How do you grip a site made largely of extended strands, where backbone groups need hydrogen-bond partners and greasy side chains sit among acids and bases? A binder has to suit both the backbone geometry and that mixed chemistry. Here the target is a pyridoxamine 5'-phosphate oxidase family protein from Actinomycetota, and the binder is a 71-residue miniprotein.

Target sequence: MSTERFELPTWESLSLLRSRQVGRMCVVDHGFPVALPINYVVLAADDPCQVVVRTGPQTIVGRSEGPASLEVDHVDEVAREAWSVIVRGTLRHVTGAHGLPDPGPWLDGRHHWMVLTASAVSGRRFVGRPGTDVFSVEWQLKTS

Starting binder: MLVARARRDLRDPSYYIVDVFIRDGDYNYQLERYKARASQPLGDIIQRAVDVVKKYAKKFDLDGVLGVYLH

In silico complex, binder last:
């Protein structure tokens, strides 16, 4: 069984990001990379892409202003597909949460509002299947 | 190489999934994905894929030859 990898355009990466509610915030804690599950919501504007999270002040994420990434993925075992989106950016506290959409954290005590402001958004899709193609249309390039 | 490739949606077999992408050596670069109802004539589904490939060939100013392959 073969698996193919597709680099996704930014618009599709953003659409996938908006389709989920939980990801992994990746931060550096005492020199060590850590990935922690977190609820998130994406702000409506795409320039820049901004992601809102709530966390506790004593959590690793709550202490981690600066460079960070959010990774979001989905595996569809029935369709034999997966995708992963990474938002690379800068994580900062916000002091006023008026007007921000609430990511709705599942855990109590998440009173710190933080925003990840993207410097880059990338996505990829992995397609694994046992030769299920029905047709292909190909445009073979000519050398001029 | 510019490609549109259709497969049956394993989650909902009433649809084909069509991926449109550029293949450059080992790299695939997705341009778009759409679904087509499997109940419509296959020729119409293929023609839409042809039209989409021609759209991107024109957008990227690519000189080339079109091929259609049934599997």
């Amino acid at each position: 069984m073969s698996t193919e990898r597709f680099e996704l355009p930014t618009w599709e990466s953003l659409s996938l990001l908006r389709s989920r509610q939980v990801g992994r915030m990746c931060v550096v804690d005492h020199g060590f990379p850590v990935a922690l599950p977190i609820n998130y919501v994406v702000l409506a504007a795409d320039d820049p892409c901004q992601v809102v999270v709530r966390t506790g002040p004593q959590t690793i994420v709550g202490r981690s202003e600066g460079p960070a990434s959010l990774e979001v993925d989905h595996v569809d075992e029935v369709a034999r597909e997966a995708w992963s989106v990474i938002v690379r950016g800068t994580l900062r506290h916000v002091t006023g949460a008026h007007g921000l959409p609430d990511p709705g954290p599942w855990l109590d005590g998440r009173h710190h509002w933080m925003v990840l402001t993207a410097s880059a958004v990338s996505g990829r899709r992995f397609v694994g299947r046992p030769g299920t193609d029905v047709f292909s249309v190909e445009w073979q390039l000519k050398t001029s | 190489m510019l490609v549109a490739r259709a497969r049956r949606d394993l989650r909902d077999p009433s649809y084909y999934i069509v991926d449109v992408f550029i293949r450059d050596g080992d790299y695939n670069y997705q341009l778009e994905r759409y679904k087509a109802r499997a109940s419509q004539p296959l020729g119409d589904i293929i023609q839409r894929a042809v039209d989409v490939v021609k759209k991107y060939a024109k957008k990227f100013d690519l000189d080339g030859v079109l091929g259609v392959y049934l599997h």

All structures and outcomes here come from computational prediction, so real binding may differ.

At the start, binder strands 1 and 4 pair with the target's V134 to K142 stretch, while the binder's helix covers target F135, V137 and W139. Binder strand 3 pairs with target E7. From here on, target residues are labelled as such, and all others belong to the binder.

For the V3I/A49S/K54L/V65T variant, predicted affinity rises over the starting design. On the helix, K54 only grazes target W139, whereas L54 packs against it, a natural pairing of leucine with an indole ring. I3 and S49 keep their predecessors' contacts with target E138 and F135, and T65 keeps the backbone bond to target Q140. The leucine is a plausible contributor, though its effect isn't isolated. All four edits carry forward.

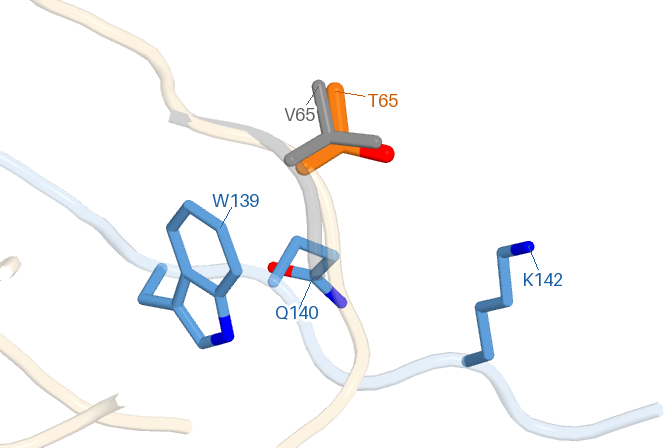
V65T beside target W139, Q140 and K142, with the old side chain gray, the new one orange and target residues blue. Each close-up shows one of several predicted models, with close polar atoms joined by dashes; some don't hold up in repeat predictions, and the text doesn't count them.

Compared with the best design so far, the binder carrying R7W/D63E/L66K shows a predicted loss of affinity. In strand 1, W7 trades arginine's salt bridge to target E81 for packing on target E81, V127 and R129. E63 keeps the contacts with target K142. K66 still packs on target W139, but brings a charge where leucine offered only hydrocarbon. That or the missing bridge could be the cost, and the edits are dropped.

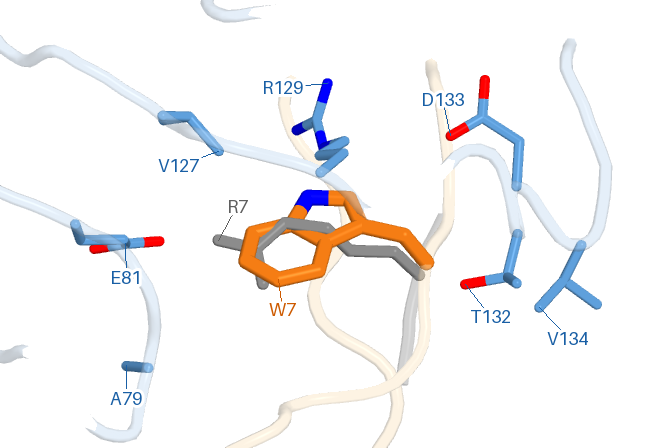
R7W with target E81, V127, R129 and D133.

Here's my read on R7W/I17K/Q30W: probably a gain in predicted affinity. W7 again gives up the bridge, now packing on target V127, R129 and P130. This time, though, K17 in strand 2 pairs with target E81, where isoleucine had no steady contact. W30 keeps strand 3's backbone bond to target E7 and lies against target F6, L8 and R125. My inference is that lysine takes over the charge pairing while the indoles cover more surface. This becomes the best design so far.

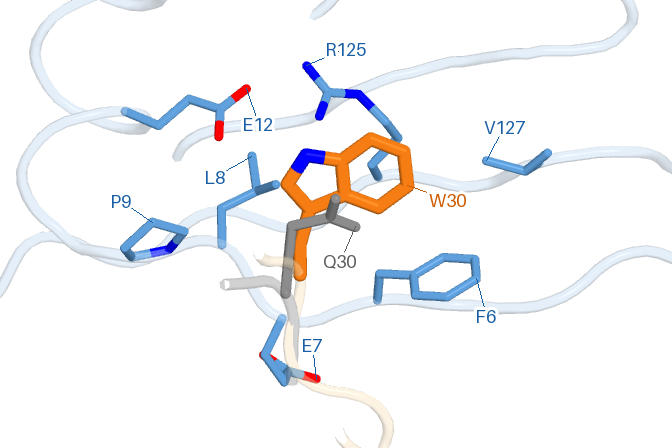
Q30W with target F6, L8, E12 and R125.

Once L2Y/A4P/W30L/Y69H is made, the predicted interaction is severely undermined. No reliable pose emerges, so there are no new contacts to read. All four original residues make backbone bonds to the target, and proline has no amide hydrogen to continue A4's pairing with target V137. That makes it a suspect, but the variant is dropped without a proven cause.

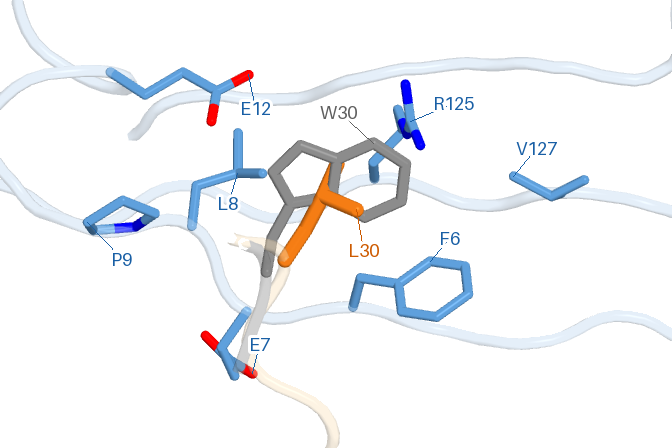
W30L with target F6, E7, L8 and R125.

Change: W7Y/F21Y/W30S/Y69H. Predicted effect on the binder's hold: much looser. Y7 retains only target R129 from tryptophan's patch, and S30 loses the packing on target L8 and R125. Y21 still meets target F6, and H69 adds a hydrogen bond to target E138. Nearby, L10 and R11 lose contacts with the target's D76 to R80 stretch. Shrinking both tryptophans may remove too much surface, and nothing is kept.

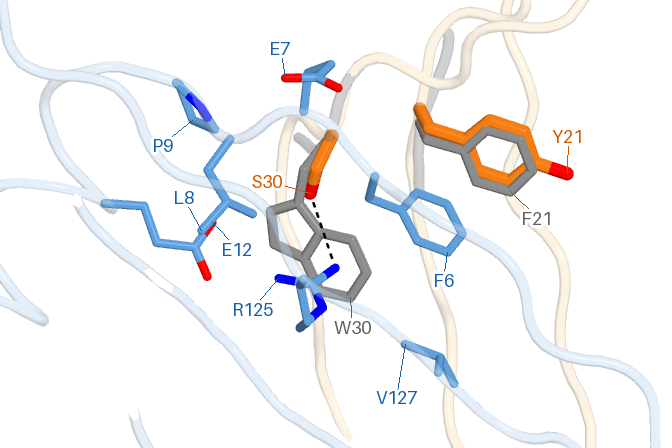
W30S and F21Y with target F6, L8 and R125.

Relative to the best design so far, M1L/R11T/F21R is predicted to bind far worse. In the loop after strand 1, R11 bridges to target D76 and packs on target V78, and the short threonine does neither. L1 loses target Q140. R21 stays on target F6 and gains bridges to target E4 and E81, so new charge pairs are no guarantee of a better interface. These edits are discarded.

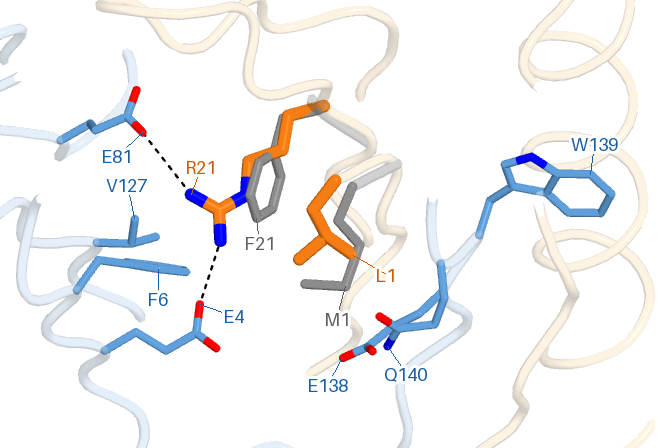
M1L and F21R with target E4, F6, E81 and Q140, the old binder overlaid on the new pose.

For the R11H/Y29D/L62N variant, predicted affinity falls sharply. H11 hydrogen-bonds to target D76, but a mostly neutral histidine is a poor substitute for arginine's charge. D29 loses tyrosine's packing on target E7 and puts an acid near an acid. N62 still touches target L141, but the backbone bond to target W139 disappears. Any of these could hurt, and none is kept.

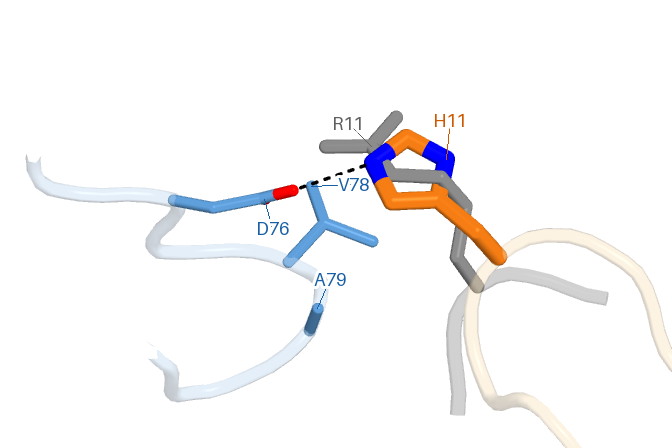
R11H with target D76, V78 and A79.

Against the best design so far, the binder carrying I3V/W7R/Y27H/W30R shows a large predicted loss of affinity. R7 bridges to target D133 but leaves target V127 and R129. R30 bridges to target E12, yet sits close to the like charge of target R125. V3 packs on target E138, and position 27 has little contact either way. The arginines seem a poor trade for broad aromatic faces, and the variant is dropped.

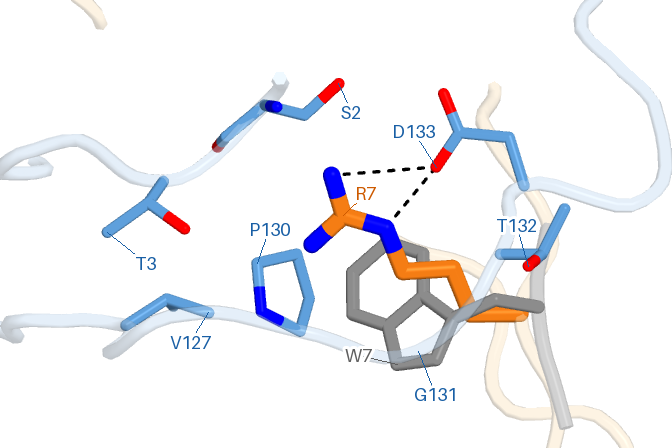
W7R with target V127, P130, T132 and D133.

My read on A4W/A6L/I46L/G67Y is a probable large loss in predicted affinity. W4 adds packing on target F135 and V137, and Y67 on target Q140, while L46 stays on target F135. However, L6 loses alanine's backbone bond to target V134, and S49 and V50 lose their contacts with target F135 and V137. I suspect the extra bulk on the paired strands displaces the helix. These edits are left behind.

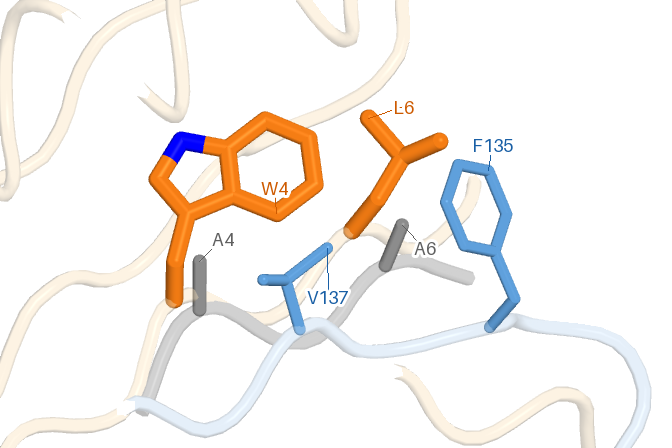
A6L and A4W with target F135 and V137.

With I3F/L10Y/K17T/R33Q in place, the modelled interaction is badly weakened. Neither T17 nor Q33 makes a steady contact, so both salt bridges to target E81 vanish. Y10 gains a backbone bond to target P130 but leaves target A79 and R80, and R11 loses target D76. F3 packs on target E138. Stripping partners from this acidic patch is a likely cost, and the variant is set aside.

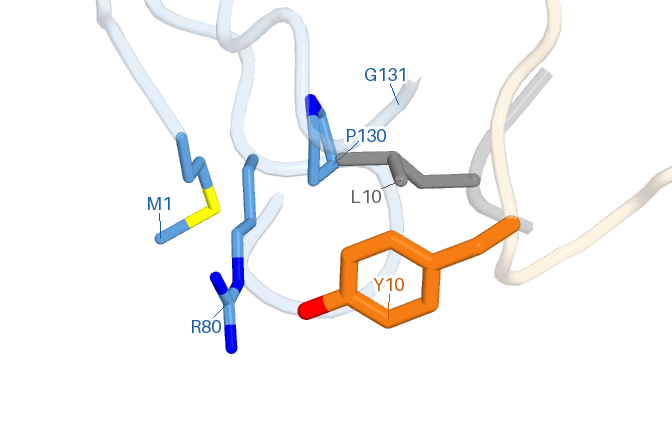
L10Y with target R80, P130 and G131, the old binder overlaid on the new pose.

Change: A4P/L42K/I45L/I46L. Expected effect on the hold: much looser. P4 touches target V137 but loses the backbone bond to it, as proline's chemistry would suggest. On the helix, K42 no longer packs on target F135, although L45 and L46 do. Interrupted strand pairing and a charge beside the hydrophobic cluster are both reasonable explanations. None of this carries forward.

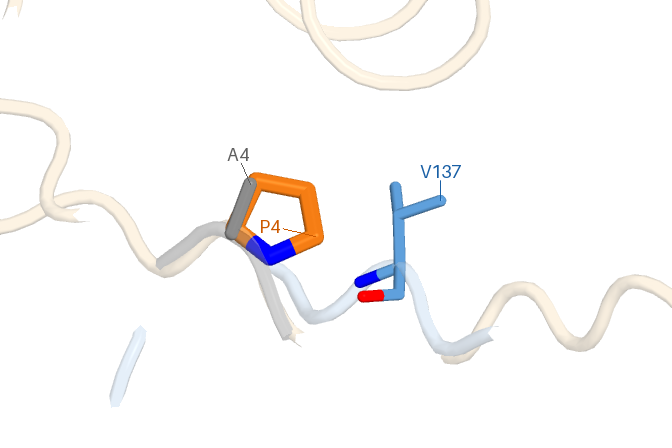
A4P beside target V137.

Relative to the best design so far, D63N is predicted to bind about the same. In the loop before strand 4, asparagine loses the salt bridge and packing with target K142 but keeps the backbone bond. That charge pair therefore seems to contribute little, perhaps because water competes well at the edge of the site. D63 stays.

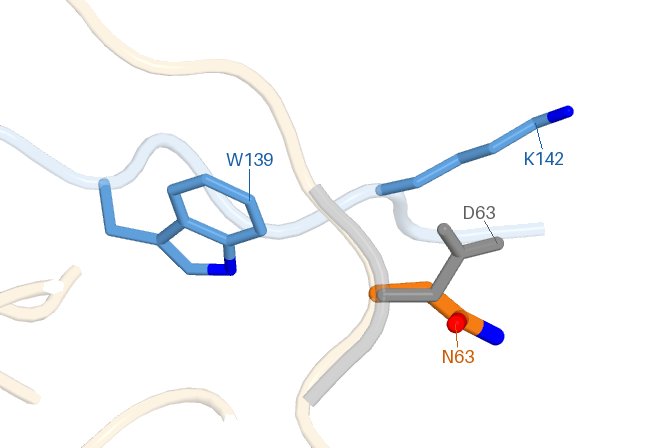
D63N with target W139 and K142.

For the S49L variant, predicted affinity stays roughly level. This helix position already touches target F135, and leucine reaches target V137 too. Meanwhile, A6 loses its backbone bond to target V134, so the added hydrophobic contact may be offset by small shifts nearby. S49 stays.

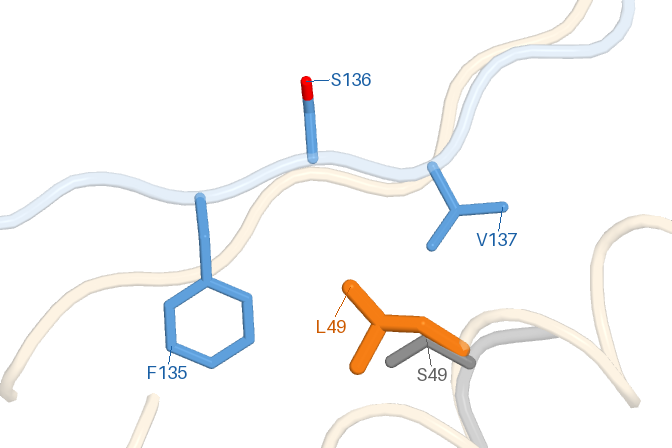
S49L with target F135, S136 and V137.

Compared with the best design so far, the binder carrying R33K/D63I/Y69R shows a steep drop in predicted affinity. K33 keeps the positive charge but fails to hold target E81, perhaps lacking arginine's reach and forked hydrogen-bonding group. R69 keeps its backbone bond to target S136 but loses the packing on target E138. I63 loses the bridge to target K142, which looked dispensable with D63N, so I suspect the other two edits more. All three are dropped.

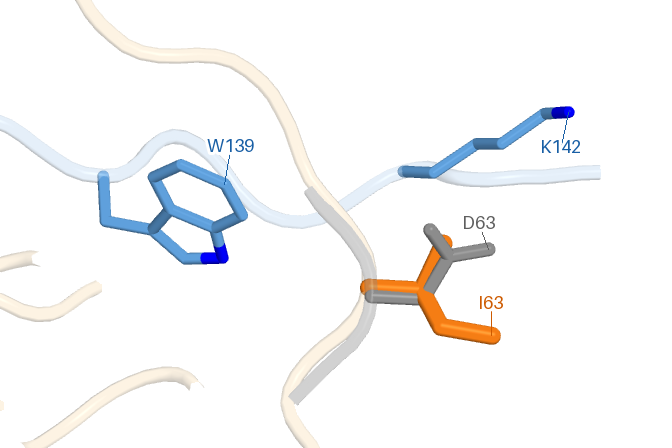
D63I with target W139 and K142, the old binder overlaid on the new pose.

Here's my read on R33L: probably a large loss in predicted affinity. Leucine at this strand 3 position makes no steady target contact, and the salt bridge to target E81 is gone. New contacts from W30 to target E12 and V127 don't make up for it. As a lone edit, this is direct evidence that the model depends on R33, most likely for that bridge. The arginine stays.

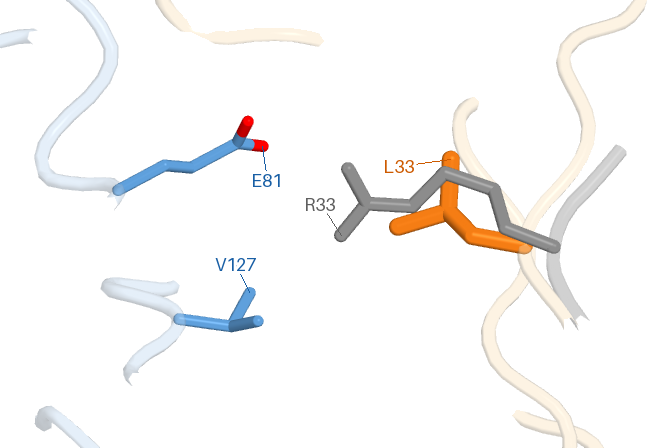
R33L with target E81 and V127.

Once R33Y/G64L/T65V is made, the predicted interaction is heavily undermined. Tyrosine also fails to engage target E81. L64 adds packing on target W139 and L141, where glycine only brushes the surface, but L62 loses its backbone bond to target W139. V65 keeps the pairing with target Q140. Losing R33 could explain the result by itself, so the variant says little about the other edits, and it is dropped.

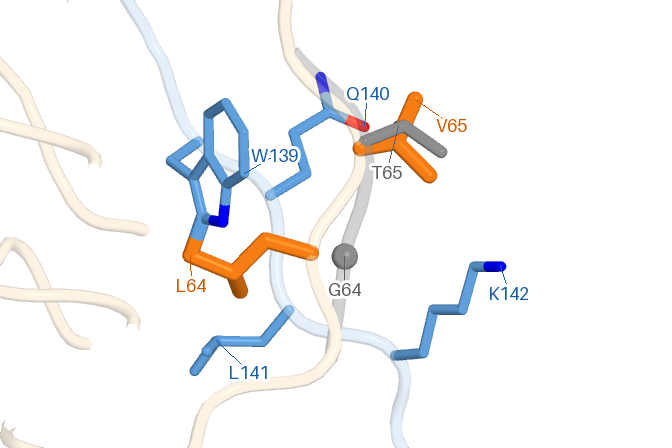
T65V and G64L with target W139, Q140, L141 and K142.

Change: R5S. Predicted effect on the hold: tighter. In strand 1, the binder's R5 bridges to target E4 but also sits near the positive target R129. Serine gives up the bridge, removes that repulsion and hydrogen-bonds to target D133. W7 shifts off target V127 and onto target G131 and T132. A small polar group apparently suits this spot better than a long cation, and this becomes the best design so far.

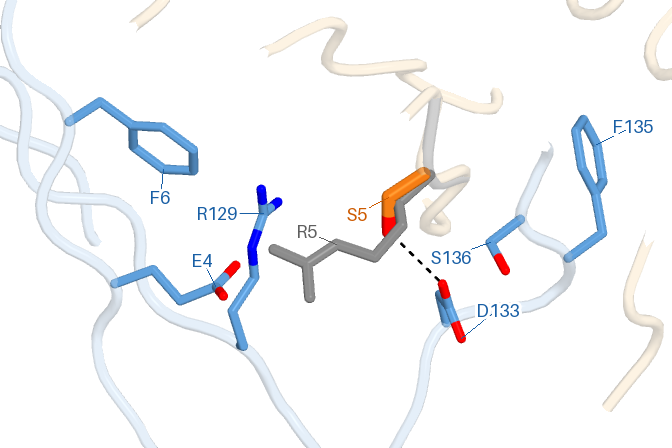
R5S with target E4, R129, D133 and S136.

Relative to the best design so far, M1H/L2I/W7A/G64V is predicted to bind far worse. The model cannot place this binder with confidence, so contacts can't explain the result. Alanine does remove the ring that covers target R129 through D133, and the other edits all lie near target E138 to K142. None is kept.

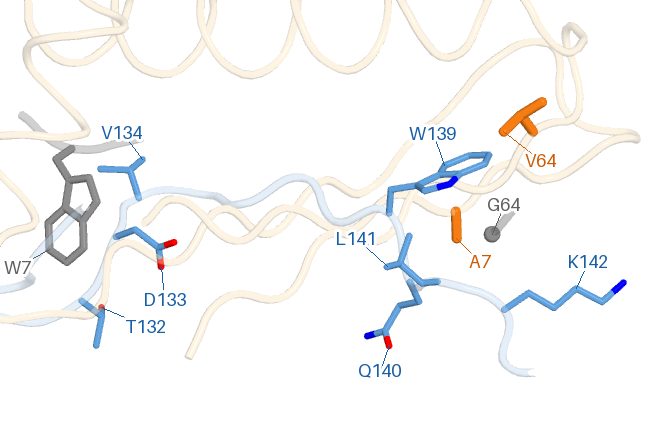
W7A and G64V with target T132, D133, W139 and L141, the variant overlaid on the earlier design's pose.

For the W7R/K17V/F21Y/W30S variant, predicted affinity falls a long way. R7 only skims the loop that tryptophan covers, and V17 loses the bridge to target E81. S30 keeps the backbone bond and a contact with target L8, but gives up target F6, P9, E12 and R125. Y21 stays on target F6. This roughly undoes the helpful R7W/I17K/Q30W set, which plausibly explains the loss, and it is dropped.

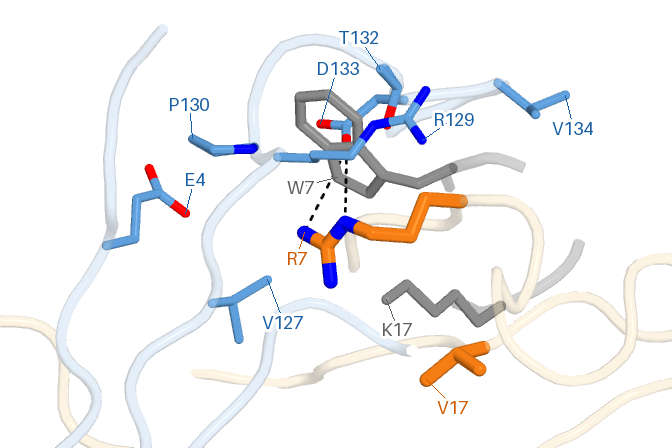
W7R and K17V with target V127, R129, P130 and D133.

The best design overall carries V3I/R5S/R7W/I17K/Q30W/A49S/K54L/V65T. It has a confidently modelled interface and is predicted to bind far better than the start.

Final binder: MLIASAWRDLRDPSYYKVDVFIRDGDYNYWLERYKARASQPLGDIIQRSVDVVLKYAKKFDLDGTLGVYLH

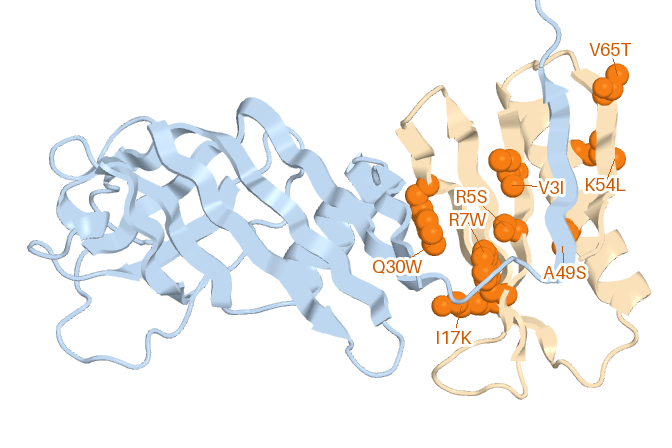
The final complex, with the target pale blue, the binder pale orange and side chains that differ from the start as orange spheres.

So what does this target want? The predictions favor intact backbone pairing from binder strands 1 and 4 to target V134 through K142, and from strand 3 to target E7. They favor hydrophobic cover for target F135, V137 and W139, supplied by L42, I45, I46, V50, L54 and L66. Small residues at 4, 6 and 67 look safest, while 49 accepts serine or leucine and 63 can do without its charge.

Around that core, the favored designs place tryptophan at 7 against the target's R129 to D133 loop, and at 30 against target F6, L8 and R125, though neither was tested alone. The clearest single-position preferences are arginine at 33, facing target E81, and serine over arginine at 5, beside target D133. K17 and R11 also look worth keeping as partners for target E81 and D76.

The predictions argue against replacing R33 and, less directly, against proline in the paired strand, shrinking the tryptophans or putting charges into the hydrophobic cluster. Before adding a salt bridge, check which packing it displaces and which like charges lie nearby.